Interviewer: What surface of the target does this nanobody cover? The target is a Streptomyces protein containing a bifunctional DNA primase/polymerase N-terminal domain.

Target sequence: MSIWAPAGSGTRGAGDGRGTSGGGRDAGGRGPGGPGRRPGREPRAGEPTGPGIQWLASAGTYPRALLALWEADPEAPAALPCGSVFDVVSVVSVFGRQMLDQLWAEGPGSGPVACHRGRTLVFAAPGTAARLPALLGWEEWGQSVPPLLCHGPGDAITVPPVSPADAGTPGSRWLLAPDARHPWLPGPEVLLWACVRAARAAASPEARGSIFLHADQGANVYDVSRRR

Starting nanobody: EVQLVESGGGVVQPGRSLRLSCAASGFTFSSYGMHWVRQAPGKGLEWIGNILRDGIVFYNPSLKSLVTISRDDSTNTLYLQMNSLRAEDTAIYYCARRHPRPVSTRYGGMFEYWGKGTLVTVSS

This is the structural model for those sequences.
């Protein structure tokens, strides 16, 4: 059963997969899931599928031209506008990993996710970039969340290539590549929850004893005074 | 070994309410967030919402006023309360448990375990 709900409306067809016949064990998944764990190597499941590429292209000003360019040069990165098909929340990858751990361990999950130059790019429902910073401002834990770059209307982001290059790709890759024409995208309430939970997870008992050091170290200031 | 069994579906008249249940076994239910999804005839899957292990609920915004998700960890049961049902709520309703690690944004990669579903038909 597919779960392609609400961020962009439902998926195509009643799960019969009209244009999608391959529902294999690992269809469109990330890297090999088998016993061949590879230490630090690029996963092959980091490629968007045909429907995923169509979704990405639909964000562009000239989708058909972008599809044609990717057919000719699948290793090319592209800048895609935000605000219509998706927004993007960008955060330093150390914190982004904590957010993803929360989303996948307990939360409702994520849509597509990319890495770019040490940042995690979480694809989100349109409108999220306008809402999320304000929601964080009302949260008791909001000041413990590192600065987010919230990309909405008027912004663009660089997406990783649709076909991963060999080793040596300069820090731009899909962690969870789009593999549907209408992937599910988290909204601002989901990402708010993930941000707060990630901030709380980073506030281990050991981390509480170093509050003065956070200001000097410049990164996340975790005044983790507990609210119970 | 993991099993999810939905029940409570049937034929109901428009305007009525219905409560669906999902009996869970084969895992520590209280340690997992749980989801409701549905599929109407001829449509794709629609996410209804989820309830986290601490009771926080996220809803599909288009359904938020029509549904309530709850859980009872003492009986390992997930519930979906639906109110003011309409014909467009006719669907197969599933409960699901998500993968602890992401593998795909499609069906087989988002949820690890699904029930067989329970059919709700809203008909006058």
């Amino acid at each position: 059963m597919s779960i392609w709900a609400p961020a962009g409306s439902g998926t195509r067809g009643a799960g019969d997969g009209r244009g999608t016949s391959g529902g294999g064990r690992d269809a469109g998944g990330r890297g090999p899931g088998g016993p061949g764990r590879r230490p630090g190597r690029e996963p092959r499941a980091g490629e968007p599928t045909g429907p995923g590429i169509q979704w990405l292209a639909s964000a562009g000003t000239y989708p058909r031209a972008l599809l044609a360019l990717w057919e000719a040069d699948p290793e090319a990165p592209a800048a895609l506008p935000c605000g219509s098909v998706f927004d993007v929340v960008s955060v330093v990858s150390v914190f982004g990993r904590q957010m993803l751990d929360q989303l996948w361990a307990e939360g409702p999950g994520s849509g597509p996710v990319a890495c770019h130059r040490g940042r995690t790019l979480v694809f989100a429902a349109p409108g999220t970039a306008a809402r999320l910073p304000a929601l964080l401002g009302w949260e008791e834990w909001g000041q413990s969340v590192p600065p987010l770059l919230c990309h909405g209307p008027g912004d663009a982001i660089t997406v990783p290539p649709v076909s991963p290059a060999d080793a040596g790709t300069p820090g731009s890759r899909w962690l969870l590549a789009p593999d549907a024409r209408h992937p599910w995208l988290p909204g601002p309430e989901v990402l708010l929850w993930a941000c707060v939970r990630a901030a709380r997870a980073a506030a281990s008992p050991e981390a509480r004893g170093s509050i003065f050091l956070h200001a000097d170290q410049g990164a996340n200031v975790y005044d983790v005074s507990r609210r119970r | 070994e993991v099993q999810l069994v939905e029940s409570g579906g049937g034929v109901v008249q428009p305007g009525r309410s219905l409560r669906l249940s999902c009996a869970a076994s084969g895992f520590t239910f209280s340690s997992y967030g749980m989801h409701w999804v549905r599929q109407a005839p001829g449509k794709g899957l629609e996410w209804i919402g989820n309830i986290l292990r601490d009771g926080i609920v996220f809803y599909n915004p288009s359904l938020k006023s029509l549904v309530t998700i709850s859980r009872d960890d003492s009986t390992n049961t997930l519930y979906l309360q639906m109110n003011s049902l309409r014909a467009e709520d006719t669907a197969i309703y599933y409960c699901a448990r998500r993968h602890p690690r992401p593998v795909s944004t499609r069906y087989g990669g988002m949820f690890e375990y699904w029930g067989k579903g329970t059919l709700v038909t809203v008909s006058s």

Designer: It covers a target helix end and loop from L103 to P112, a stretch around L176 and D179, and the helix bearing W193. All structures and binding changes here are computed predictions, not observations. Numbering runs sequentially along each chain.

Interviewer: What is your verdict on I56->L: a help, a hindrance, or neither?

Designer: Neither, as predicted. In CDR2, isoleucine only grazes target W193, while leucine rests against it. The pose shifts, trading contacts elsewhere, and the start remains our baseline.

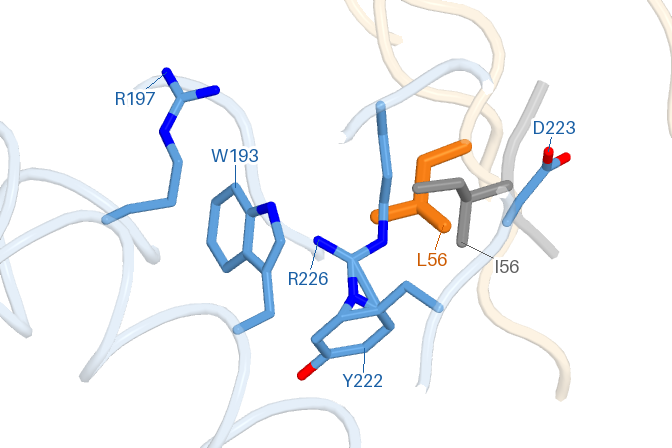
I56->L is shown near target W193 and R197, with the old side chain gray, the new one orange and target residues blue. These views use one predicted model apiece and draw its polar contacts as dashes; the text counts only contacts that most of the models share.

Interviewer: Does R53->L leave binding unchanged?

Designer: No, predicted binding drops sharply. This CDR2 arginine forms a salt bridge with target E106, which leucine cannot do. The candidate has no reliable pose, so the cause is uncertain. Arginine stays.

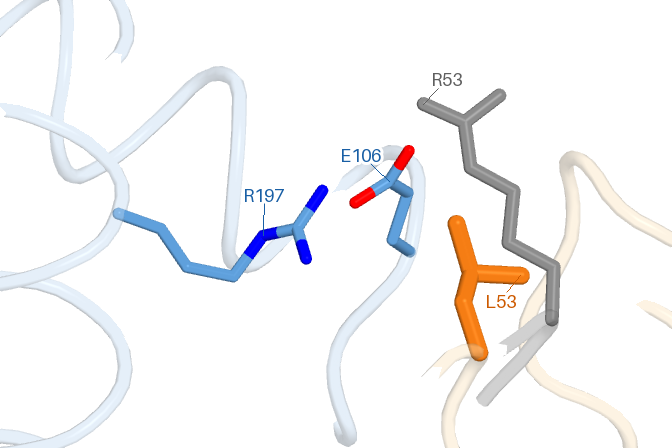
R53->L is shown with target E106 and R197.

Interviewer: Is binding lost with R98->V?

Designer: Yes, modelled binding declines. This CDR3 arginine hydrogen-bonds to the backbone of target L103, W104 and G107. Valine gives no dependable pose, plausibly because it lacks that reach and those donors. The baseline holds.

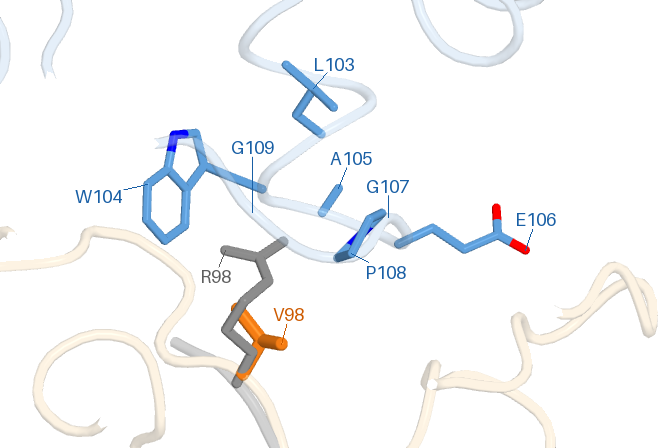
R98->V is laid onto the earlier pose beside target L103 through G109.

Interviewer: Is binding better after F58->N, or not?

Designer: Not. It's predicted to be worse, so phenylalanine stays. Its CDR2 ring lies against target P108, E189, V190 and W193. Small, polar asparagine probably covers that largely nonpolar patch poorly, though its placement is uncertain.

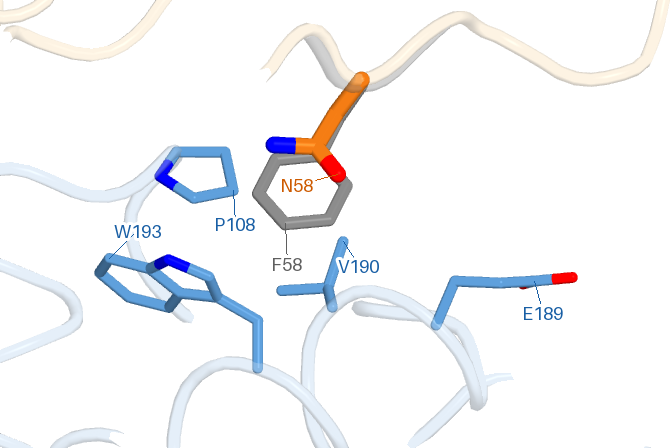
F58->N is laid onto the earlier pose beside target P108, E189, V190 and W193.

Interviewer: Is binding enhanced by R106->S?

Designer: Yes, greatly in the prediction, and this becomes the baseline. The CDR3 arginine leans on target D179 and makes a backbone hydrogen bond to it; serine merely brushes D179 and A180. The pose shifts, bringing binder T105 and M110 to target W184 while binder D54 loses its salt bridge to target R197. A smaller residue may let the loop settle better.

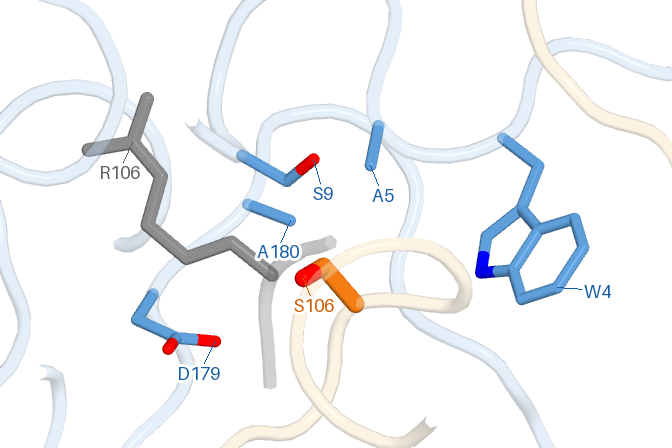
R106->S is shown near target D179 and A180, with the old binder laid onto the new pose.

Interviewer: Is G108->E a help, a hindrance, or neither?

Designer: A predicted help, and it carries forward. This CDR3 glycine skims target W4 and A5, whereas glutamate skims target S9. Such faint contacts don't explain the gain.

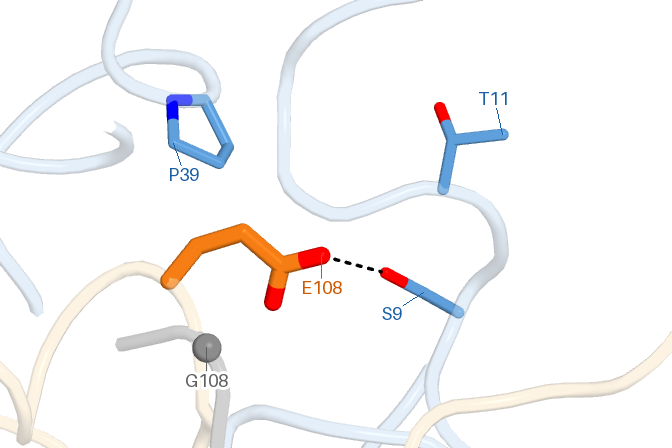
G108->E is shown in the new pose near target S9, T11 and P39.

Interviewer: Do R98->Y and M110->D together leave binding unchanged?

Designer: No, computed binding falls steeply, and neither is kept. Tyrosine cannot reproduce arginine's hydrogen-bond network, and aspartate puts a charge where CDR3 methionine meets target W184. Either could hurt, and there is no trustworthy pose to inspect.

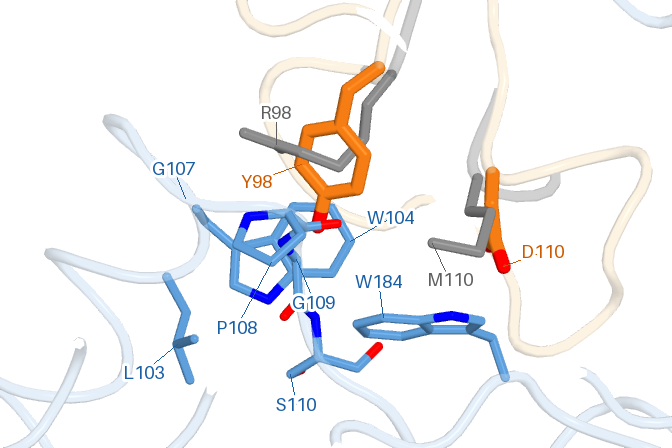
R98->Y and M110->D are laid onto the earlier pose near target W104, P108 and W184.

Interviewer: Is binding lost with P100->A plus Y107->I?

Designer: No, a gain is predicted, and both CDR3 changes join the baseline. Alanine, like proline, hardly reaches target W104. Isoleucine nestles against target W184, which tyrosine only grazes, and binder T105 picks up target P178. Better nonpolar fit may help, but neither change can take sole credit.

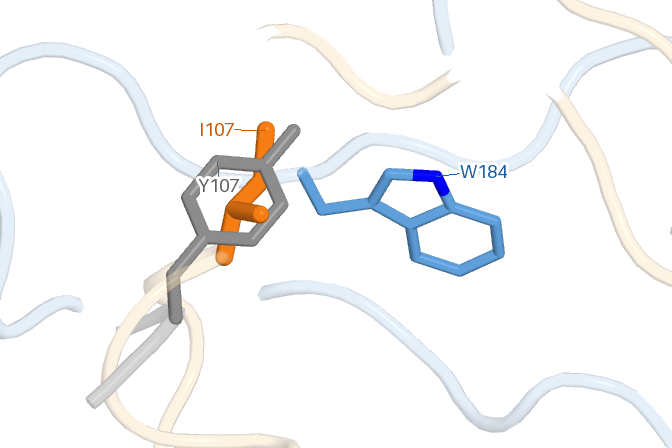
Y107->I is shown in the new pose beside target W184.

Interviewer: Is binding better after N50->Y with F111->I, or not?

Designer: Not better; about unchanged in the model, so neither is kept. In CDR2, asparagine touches target P108; tyrosine also hydrogen-bonds to the backbone of target E106 and G107. Binder position 111 makes no lasting contact either way. Losses elsewhere, including binder S106's backbone bond to target D179, may offset the additions.

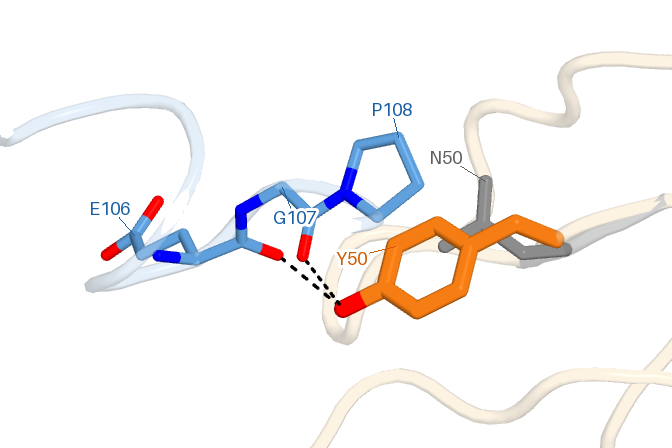
N50->Y is shown in the new pose with target E106, G107 and P108.

Interviewer: Is binding enhanced by Y32->V with R53->D?

Designer: No, predicted binding is essentially unaltered, and the baseline stands. Position 32 in CDR1 has no stable contact before or after, and aspartate gives up the salt bridge to target E106. That bridge seems dispensable here, so its loss alone is a doubtful explanation for R53->L, although the surrounding sequence differs.

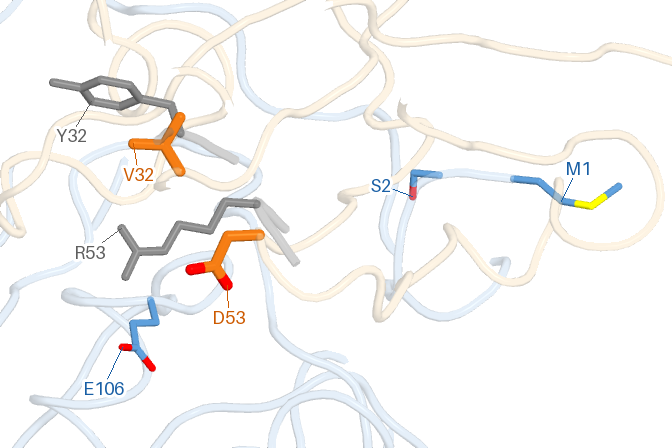
R53->D and Y32->V are shown with target M1, S2 and E106.

Interviewer: What is your verdict on R98->Y with S106->I?

Designer: A large predicted hindrance, with no reliable pose, so both are dropped. In the baseline, arginine bonds to the backbone of target W104, G107 and P108, and serine's backbone bonds to target D179. Losing arginine is a recurring suspect, but isoleucine's bulk could contribute.

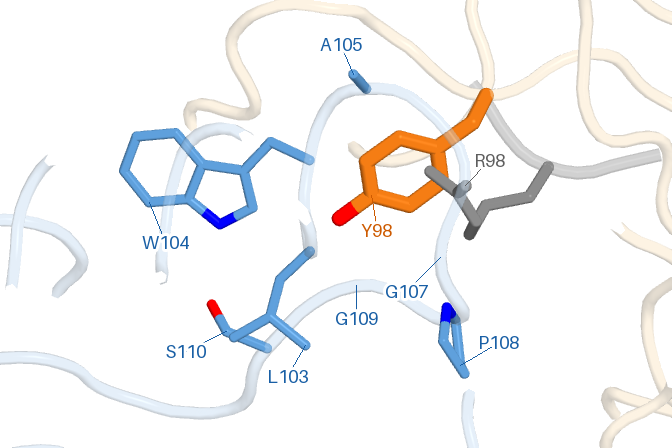
R98->Y is shown with target W104, G107, P108 and their neighbours.

Interviewer: Does M110->Q leave binding unchanged?

Designer: No, modelled binding goes down, so methionine stays. Glutamine exchanges contact with target W184 for contact with target W104 and a hydrogen bond to target S110's backbone. Nonpolar contact with W184 appears to be worth more.

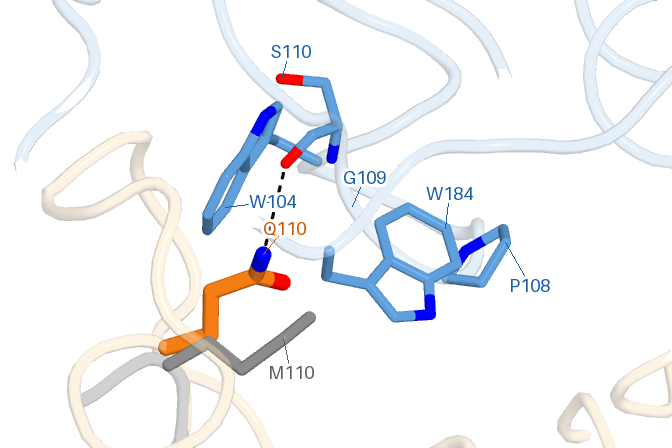
M110->Q is shown with target W104, S110 and W184.

Interviewer: Is binding lost with A100->S?

Designer: No, it's predicted to be preserved, and the baseline stays. Both residues just brush target W104. Binder I107 loses its fit against target W184, suggesting that this particular contact isn't essential.

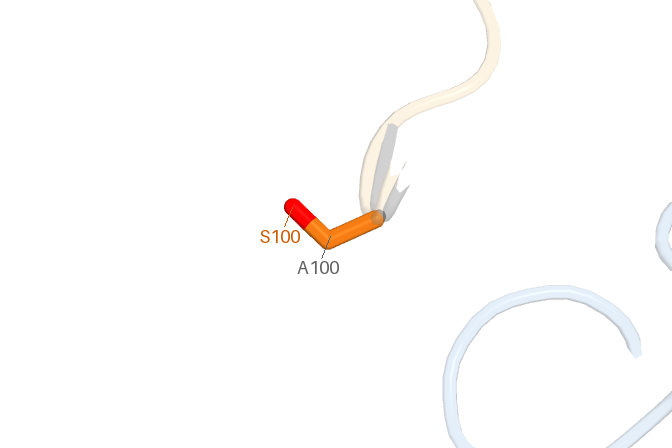
A100->S is shown with the old binder laid onto the new pose.

Interviewer: Is binding better after Y32->W, or not?

Designer: Not better; it's computed to be much the same. Neither CDR1 ring holds a contact with the target, so extra aromatic surface probably goes unused. Tyrosine stays.

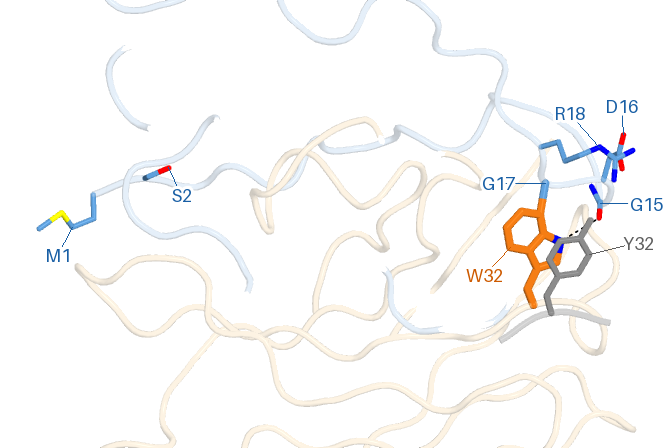
Y32->W is shown with target M1, S2 and G15 through R18.

Interviewer: Is binding enhanced by A100->M?

Designer: No, it's essentially unaltered in the prediction, and alanine stays. Methionine reaches target A105, where alanine only skims target W104. This binder position seems tolerant of both size and polarity.

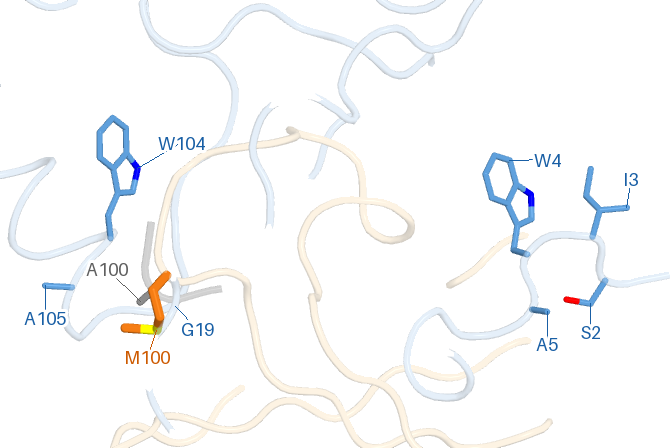
A100->M is shown with target W4, W104 and A105.

Interviewer: Which candidate is best overall?

Designer: The one carrying P100->A, R106->S, Y107->I and G108->E. It is predicted to bind far better than the start, with a confidently modelled interface.

Final sequence: EVQLVESGGGVVQPGRSLRLSCAASGFTFSSYGMHWVRQAPGKGLEWIGNILRDGIVFYNPSLKSLVTISRDDSTNTLYLQMNSLRAEDTAIYYCARRHARPVSTSIEGMFEYWGKGTLVTVSS

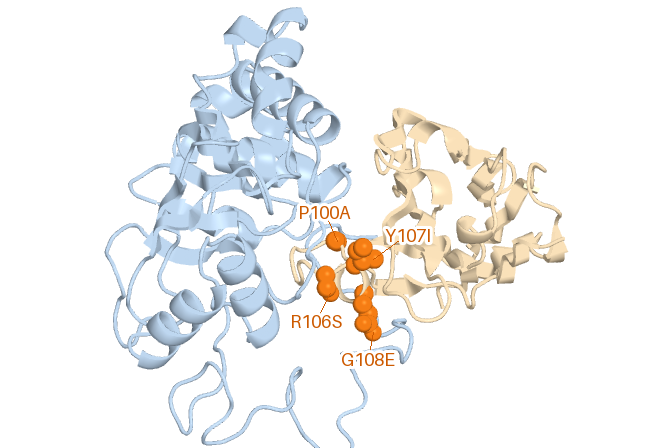
The final complex shows the target in pale blue and the binder in pale orange, with changed side chains as orange spheres.

Interviewer: What does this target want from a binder?

Designer: The predictions favor arginine at binder position 98, donating hydrogen bonds to the backbone of target W104, G107 and P108, and an aromatic ring at binder 58, against target P108 and W193. Small polar binder residues S104, T105 and S106 engage target D179, while nonpolar binder M110 and, less certainly, I107 suit target W184. Glutamate is favored over glycine at binder 108, for unclear reasons.

On the binder, the predictions argue against replacing R98, putting polar amides at 58 or 110, or placing arginine at 106 or leucine at 53. Extra contacts from positions 50, 56 and 100 bring no clear predicted benefit.